# A nanobody interface with a GIY-YIG nuclease family protein

The target is a GIY-YIG nuclease family protein from Flexivirga, possibly a single domain of it. Its binding site comprises two helical stretches and neighbouring loops.

Target sequence: MDGTQVWHVRDGELLGDRPDSWVYVWRLPDAADPRANVLYVGTTGMPPALRSWLHLHSKDKELGRLAKRFPKIAVEAADIYAFPVPQALERMEVKHALVHALADAGLLAPEYVGPPLEGTAHASEAVASYVLEVVAALE

Starting nanobody (VHH): QLQLVESGGGLVQAGGSLRLSCTASGSTKFMGWFRQGPGKEREFVAYIGWGGYALYYADSVKGRFTISRDNAKNTLYLQMNSLKSEDTAVYYCAADEFSGGERSQVWGKGTRVTVSS

Predicted complex (target, then binder):
Amino acid sequence: MDGTQVWHVRDGELLGDRPDSWVYVWRLPDAADPRANVLYVGTTGMPPALRSWLHLHSKDKELGRLAKRFPKIAVEAADIYAFPVPQALERMEVKHALVHALADAGLLAPEYVGPPLEGTAHASEAVASYVLEVVAALE
Amino acid sequence: QLQLVESGGGLVQAGGSLRLSCTASGSTKFMGWFRQGPGKEREFVAYIGWGGYALYYADSVKGRFTISRDNAKNTLYLQMNSLKSEDTAVYYCAADEFSGGERSQVWGKGTRVTVSS
Repeated sequence: MDGTQVWHVRDGELLGDRPDSWVYVWRLPDAADPRANVLYVGTTGMPPALRSWLHLHSKDKELGRLAKRFPKIAVEAADIYAFPVPQALERMEVKHALVHALADAGLLAPEYVGPPLEGTAHASEAVASYVLEVVAALE
Repeated sequence: QLQLVESGGGLVQAGGSLRLSCTASGSTKFMGWFRQGPGKEREFVAYIGWGGYALYYADSVKGRFTISRDNAKNTLYLQMNSLKSEDTAVYYCAADEFSGGERSQVWGKGTRVTVSS
């Protein structure tokens, strides 16, 4: 059977590699400052295109979070940048660190509606290194 | 071209404290400290973003070292407390430069820290 997949659960655990994880950034290319145009930062275990579609079209408040927070997205152009999170890193830690690094890089838009900047982001060396490479790619 | 000059290194007894400084010739978004101990590879110590939102520490120094910066003076600091012999190293100041979607780093000459028992 082509396309058949088998998953194994043993002792309450799904066997196999951790599903791919992503951090992603929504940018407004028509923003007044084309550098400071990051609208939203997220992380997902879904394919990034699917997560993005859900942000725009889901009626569920959590799945459609971006469109609820920024209704103008219905008429705004946006570009979405997605970066694979290495399997050894925790995607929530990466997201938290990335939001803070983008703030320090001056890339967040005045309209930013992603996770709030609360306190300071502390991260491991591996997370910090990865996050700064993401910032470089977005500069 | 951005230049980085470290100072504040020296000889200190285990359990003691020392503060390193690094003066940059211009403003930078991200700066940090690395170190290289005898016979070891250079390792990350700490990093800080311009606004202080991003603060990163190696596990080996977390809780003992504090990175900070004074943006008006283009100066980076590393407060090192509860020093151990394992902290003996040449400490290097670093700053990131971003060009063409790539990250590269500018380095200082280093300042030597020796922790004696």

Numbering runs sequentially along each chain and follows no antibody scheme. The target's helices present residues between A97 and A105 and between E125 and A137, with a loop carrying L117 to S124 between them and R35 and E139 nearby. All structures, and all judgements of how a mutation affects binding, are computed rather than measured. Each candidate derives from the best design so far and is compared with it; mutations carry forward only where stated.

## Contacts along the helices and connecting loop

The first candidate is T28S+A54P. Binder T28 has no steady contact, while the A54 backbone hydrogen-bonds to target D104. Predicted affinity is far lower, and no reliable binding pose emerges. Proline lacks an amide hydrogen and probably breaks that bond, although its effect is not isolated.

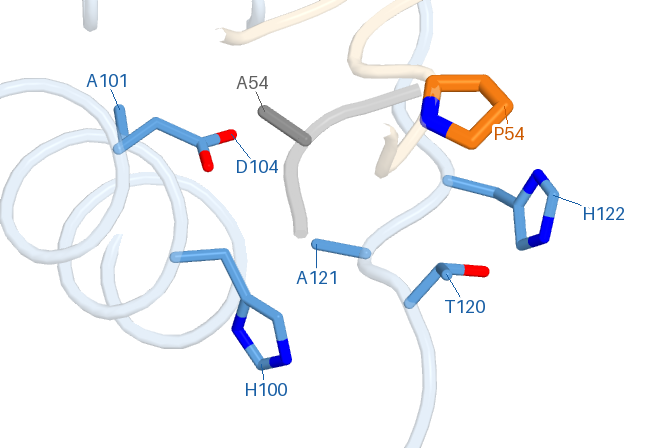
A54P is overlaid on the earlier pose, with the old side chain gray, the new one orange and target residues, including D104 and A121, blue. Each close-up shows one of several predicted models, with close polar atoms joined by dashes; a bond that most other predictions lack is treated as absent in the text.

L55N+D96G replaces a leucine that lies against target T120 and pairs its backbone with A121, and an aspartate that grazes target L132. The pair is predicted to impair binding severely. The complex is poorly defined, perhaps because asparagine offers less nonpolar surface and glycine loosens the binder's CDR3 loop.

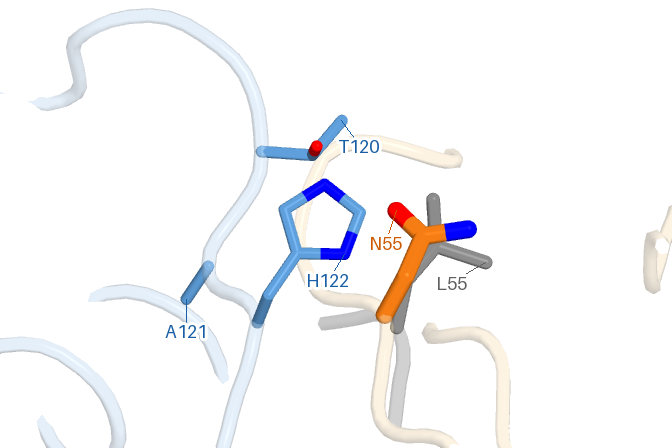
L55N is overlaid on the earlier pose beside target T120, A121 and H122.

In Y56N+G101F, the original tyrosine rests on target A123 and A128, and the glycine skims A136 and A137. This candidate ranks far worse and cannot be placed with confidence. Lost aromatic packing or crowding by phenylalanine could be responsible.

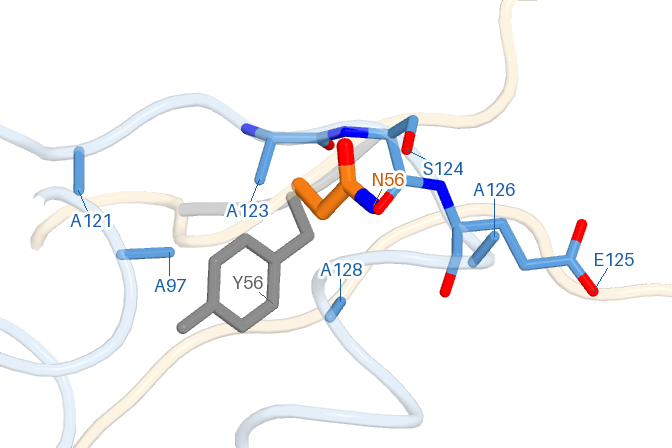
Y56N is superimposed on the earlier pose near target A123, E125 and A128.

K29Y+A54L alters A54, with its backbone bond to target D104, and a lysine that contacts target A105 and forms a salt bridge with E139, close to the like-charged R35. Predicted affinity is far higher, and both mutations are kept.

Binder Y29 hydrogen-bonds to target R35 and packs against R35 and A105. Binder L54 retains the backbone bond and reaches target A97 and A101, while binder G52 gains a backbone bond to target T120. Relief of charge repulsion and burial of the small nonpolar alanines plausibly outweigh the lost salt bridge, but the contributions cannot be separated.

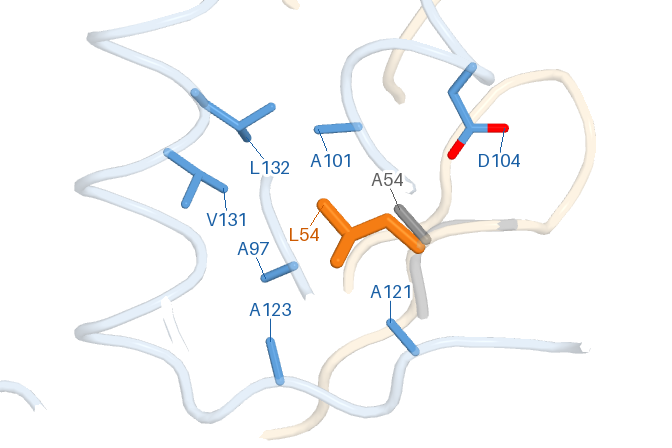
A54L is shown among target residues including A97, A101, D104 and L132.

Y53W+L55H changes two residues whose backbones bond to target A121. Binder Y53 also lies against target H100, A103, D104 and L117, while binder L55 touches target T120 and now bonds to A123 too. The combination is predicted to be strongly damaging. No dependable pose results, possibly because tryptophan is too bulky or histidine too polar.

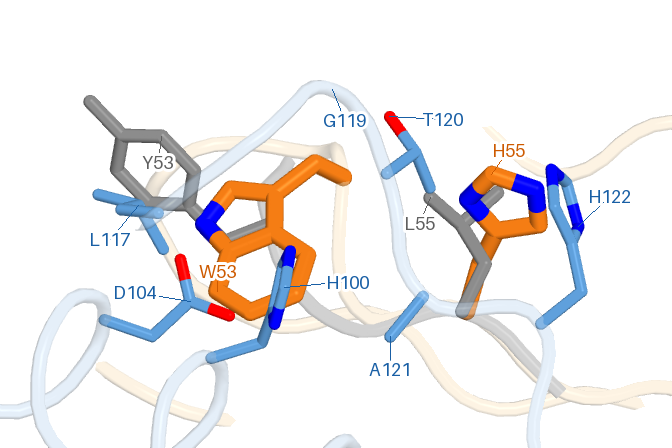
Y53W+L55H is overlaid on the earlier pose near target H100, L117 and T120.

## The CDR3 edge and the CDR2 loop

G101M+R103I replaces the glycine beside target A136 and A137 and an arginine resting on L132 and E133. It ranks far worse. The modelled nanobody adopts a different pose, with M101 at target A82 and F83, and I103 at target P48 and I80. These contacts more likely reflect disruption of the original fit than a useful second site.

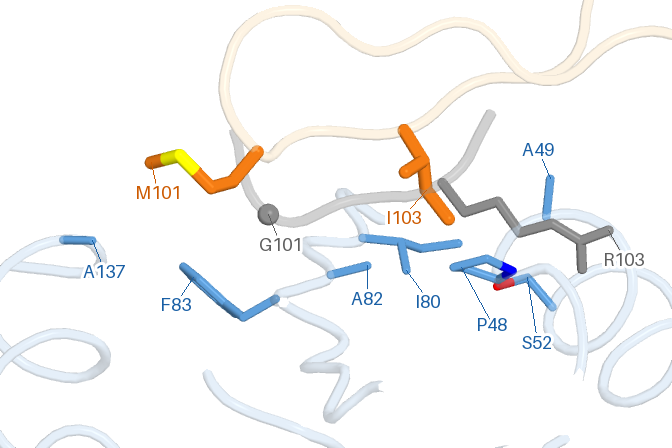
G101M+R103I is shown near target P48, I80, A82 and F83, with the old binder laid onto the new pose.

E102R+S104Y involves a glutamate that only brushes target A136 and a serine with no persistent contact. The pair is predicted to improve binding and joins the best design so far. R102 remains marginal and Y104 makes no steady contact, although binder L55 gains packing against target H122. A more positive loop may suit target E133 and E139, but the direct contacts do not explain the gain.

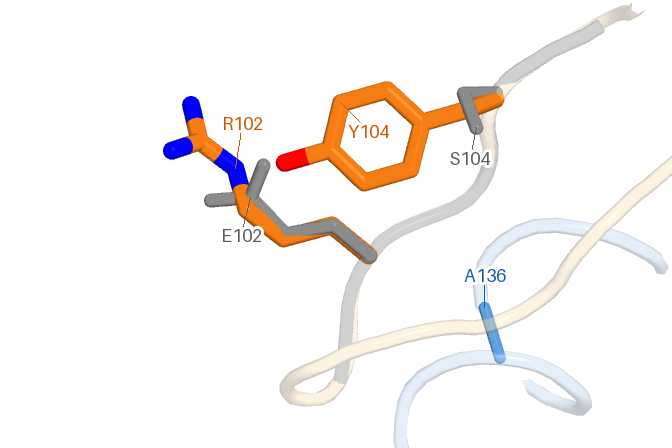
E102R+S104Y is shown with target A136.

Y53N+L55Q puts polar amides in place of the ring spanning target H100 to L117 and the leucine against T120 and H122. Predicted affinity falls sharply, and the pose becomes uncertain. The amides probably cannot replace the lost packing surface.

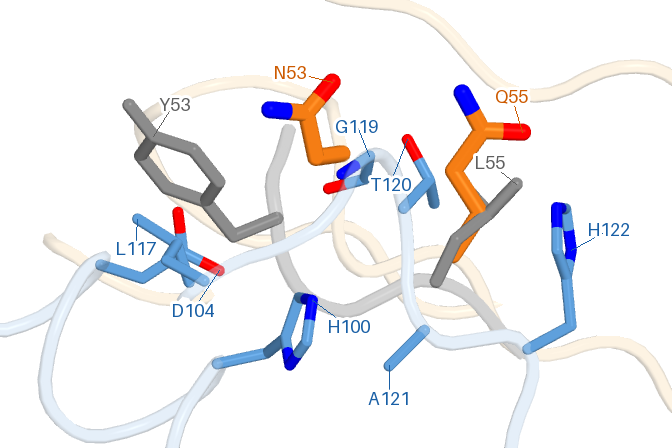
Y53N+L55Q is superimposed on the earlier pose near target H100, L117, T120 and H122.

In G52N+R102K, the glycine bonds through its backbone to target D104 and T120, and the arginine hardly reaches A136. The candidate ranks far worse. These contacts all survive and so offer no explanation. Since lysine preserves the charge, strain in a turn suited to glycine is a reasonable suspicion.

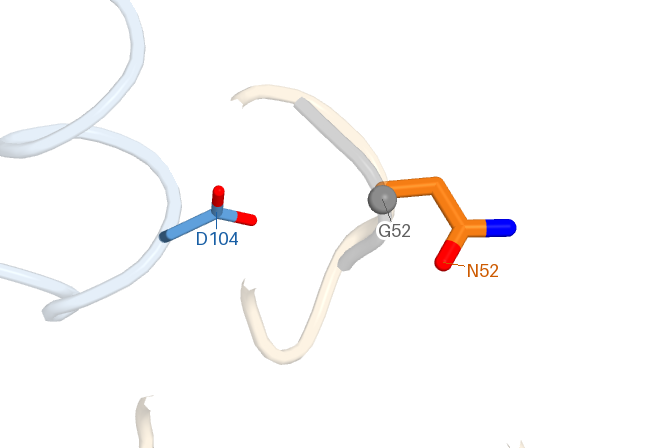
G52N is shown beside target D104.

F98I+R102A removes that same peripheral arginine and a phenylalanine covering target V135, A136 and E139. Predicted affinity is lower. Binder I98 misses target V135 and binder F30 loses target A105, although binder R103 gains a salt bridge with target E133. The smaller side chain may cover the helix less well, and the lost positive charge may also matter.

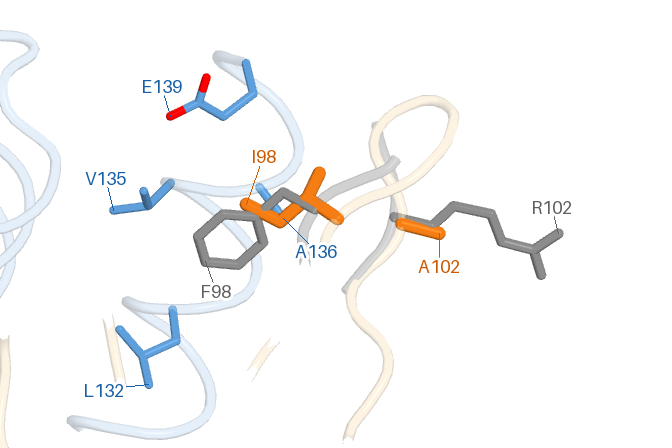
F98I+R102A is shown with target L132, V135, A136 and E139.

## The surfaces around target D104 and L132

G51S+L54R changes two residues with backbone bonds to target D104, the leucine also touching A97, A101 and L132. It is predicted to impair binding greatly, and no convincing complex forms. A charge probably suits this nonpolar patch poorly, and serine may constrain the turn.

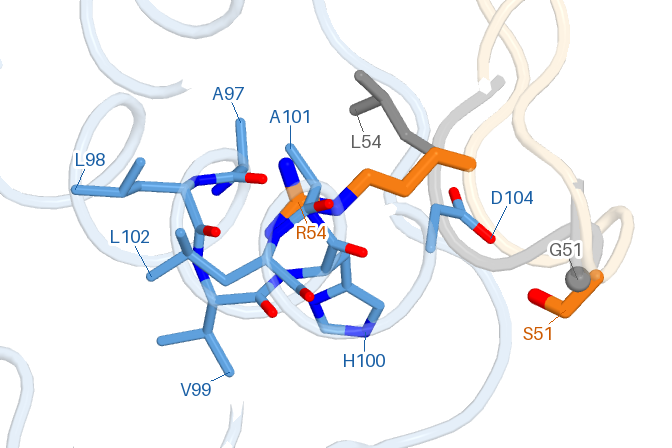
G51S+L54R is overlaid on the earlier pose near target A97, A101 and D104.

L54T+Y56T shortens the same leucine and a tyrosine that now lies against target E125 and A128. The candidate ranks worse. T54 adds a hydrogen bond to target D104 but loses the nonpolar contacts, while T56 touches target A128 and bonds to the A123 backbone. Binder L55 loses its own bond to A123, and binder R103 gains a salt bridge with target E133. The new polar contacts apparently do not repay the lost packing.

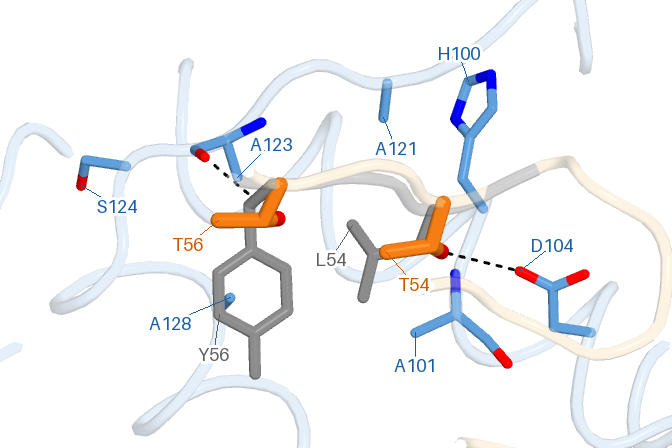
L54T+Y56T is shown with target A101, D104, A123 and A128.

Y53N+L54V reduces both the tyrosine against target H100 and L117 and the leucine over A97, A101 and L132. Predicted affinity is much lower, with no well-defined pose. Both replacements may be too short to fill the surface around target D104.

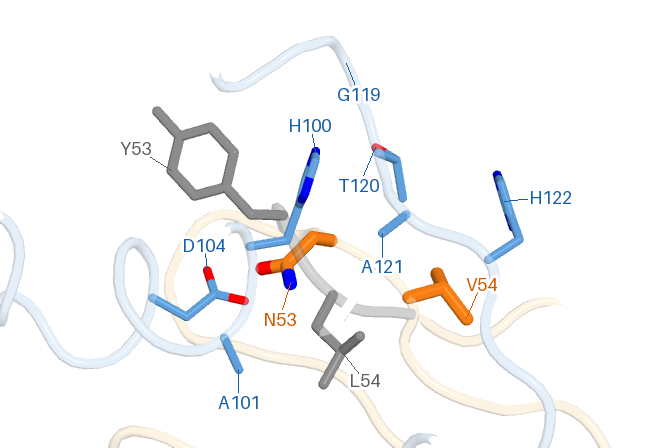
Y53N+L54V is superimposed on the earlier pose near target H100, A101 and D104.

D96V+R103L substitutes nonpolar residues for the aspartate grazing target L132 and the arginine against L132 and E133. It is predicted to be severely damaging, and the binder's placement is unresolved. Arginine may matter because it offers both packing and a positive charge near target E133; the aspartate may support the loop's shape.

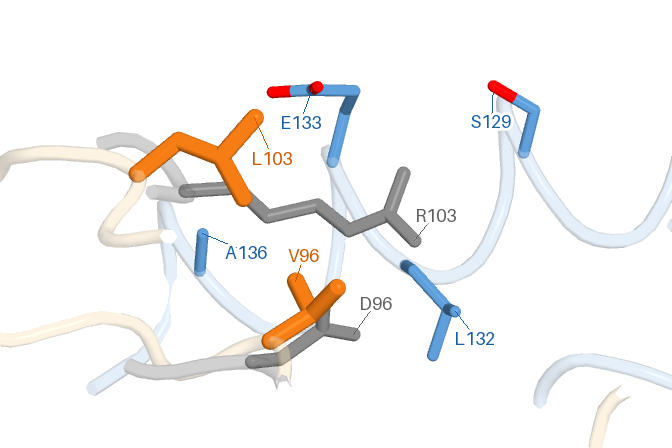
D96V+R103L is overlaid on the earlier pose near target S129, L132 and E133.

G52A+G101D adds side chains to the glycine bonded to target D104 and T120 and the one skimming A136 and A137. It ranks far worse. The contacts do not show why, since they persist and binder R103 gains a salt bridge with target E133. Turn strain or a negative charge near an acidic surface could contribute.

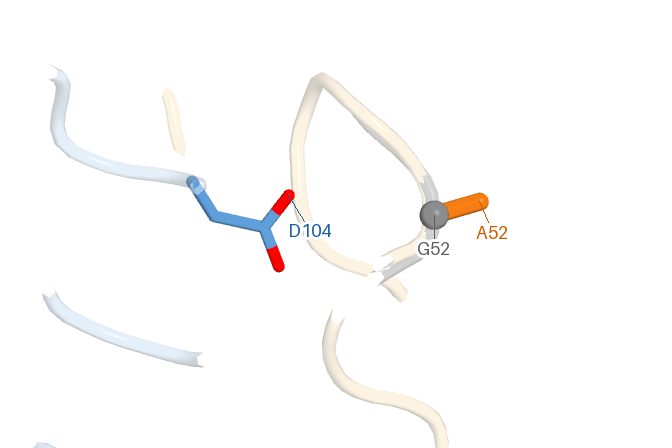
G52A is shown beside target D104.

G52S+Y53P alters adjacent residues whose backbones bond to target D104 and, respectively, T120 and A121. Predicted affinity drops steeply, and no credible pose is found. Proline removes both a backbone donor and the aromatic ring, probably compounding any cost of replacing glycine.

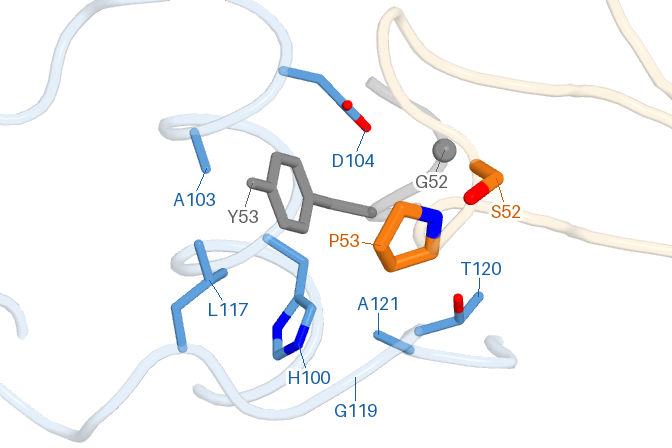
G52S+Y53P is superimposed on the earlier pose near target D104, L117, T120 and A121.

Y53L+L54Y swaps the tyrosine against target H100, A103, D104 and L117 with the leucine against A97, A101 and L132. The swap is predicted to be tolerated, ranking about the same, and is not carried forward.

L53 still touches target H100 and D104, while Y54 packs against target A101, A128, V131 and L132 and bonds to the A128 backbone. Both keep their backbone bonds to D104. Binder G52 and L55 lose some contacts with the target loop, whereas binder Y56 gains target A121 and binder R103 bonds to target S129. Broader helix contact seems to offset the losses.

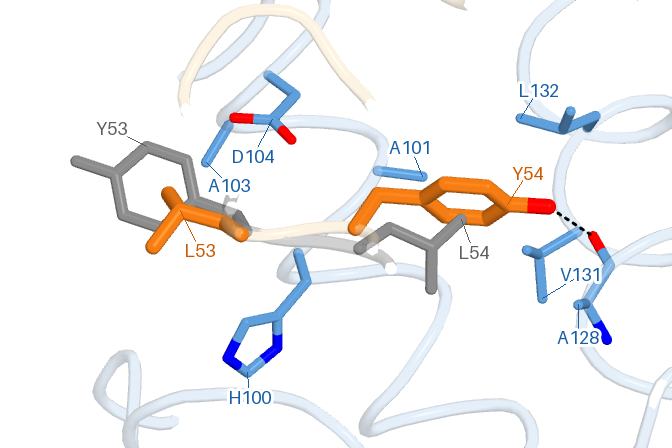
Y53L+L54Y is shown with target H100, D104, A128, V131 and L132.

L55P+R103S replaces the leucine whose backbone pairs with target A121 and A123 and the arginine lying on L132 and E133. The candidate ranks far worse and lacks a reliable pose. Proline probably interrupts the pairing, while serine lacks arginine's reach and charge.

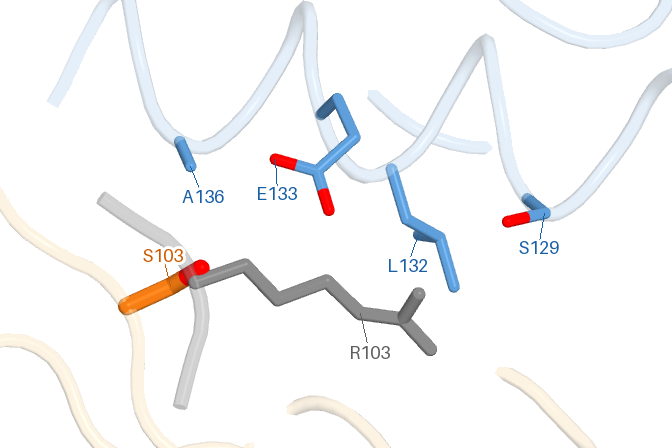
R103S is overlaid on the earlier pose near target L132 and E133.

## The interface as a whole

The best design overall carries K29Y+A54L+E102R+S104Y. It ranks far better than the starting nanobody, and its interface is predicted with confidence.

Final sequence: QLQLVESGGGLVQAGGSLRLSCTASGSTYFMGWFRQGPGKEREFVAYIGWGGYLLYYADSVKGRFTISRDNAKNTLYLQMNSLKSEDTAVYYCAADEFSGGRRYQVWGKGTRVTVSS

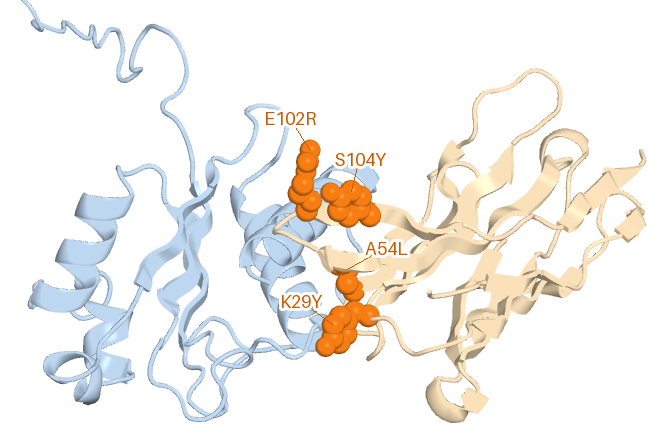
The final complex shows the target in pale blue and the binder in pale orange, with side chains that differ from the start as orange spheres.

Because mutations come in pairs, the preferences of single positions remain inferences. The predictions favor a binder whose backbone at positions 51 to 55 bonds to target D104 and the loop at T120, A121 and A123, with glycines at 51 and 52. Large nonpolar or aromatic side chains suit binder positions 53 to 56, and tyrosine and leucine can trade places at 53 and 54.

Around this core, the predictions favor binder Y29 beside target R35, an aromatic residue at 98 over target V135, and arginine at 103 against target L132 and E133. Binder R102 and Y104 are favored together, for uncertain reasons, while F30, F44 and Y47 supply packing that remains untested. The changes to avoid in the binder are proline in the hydrogen-bonded segment, small polar or charged replacements for its packing residues, loss of R103, and side chains added to the glycines at 51, 52 or 101.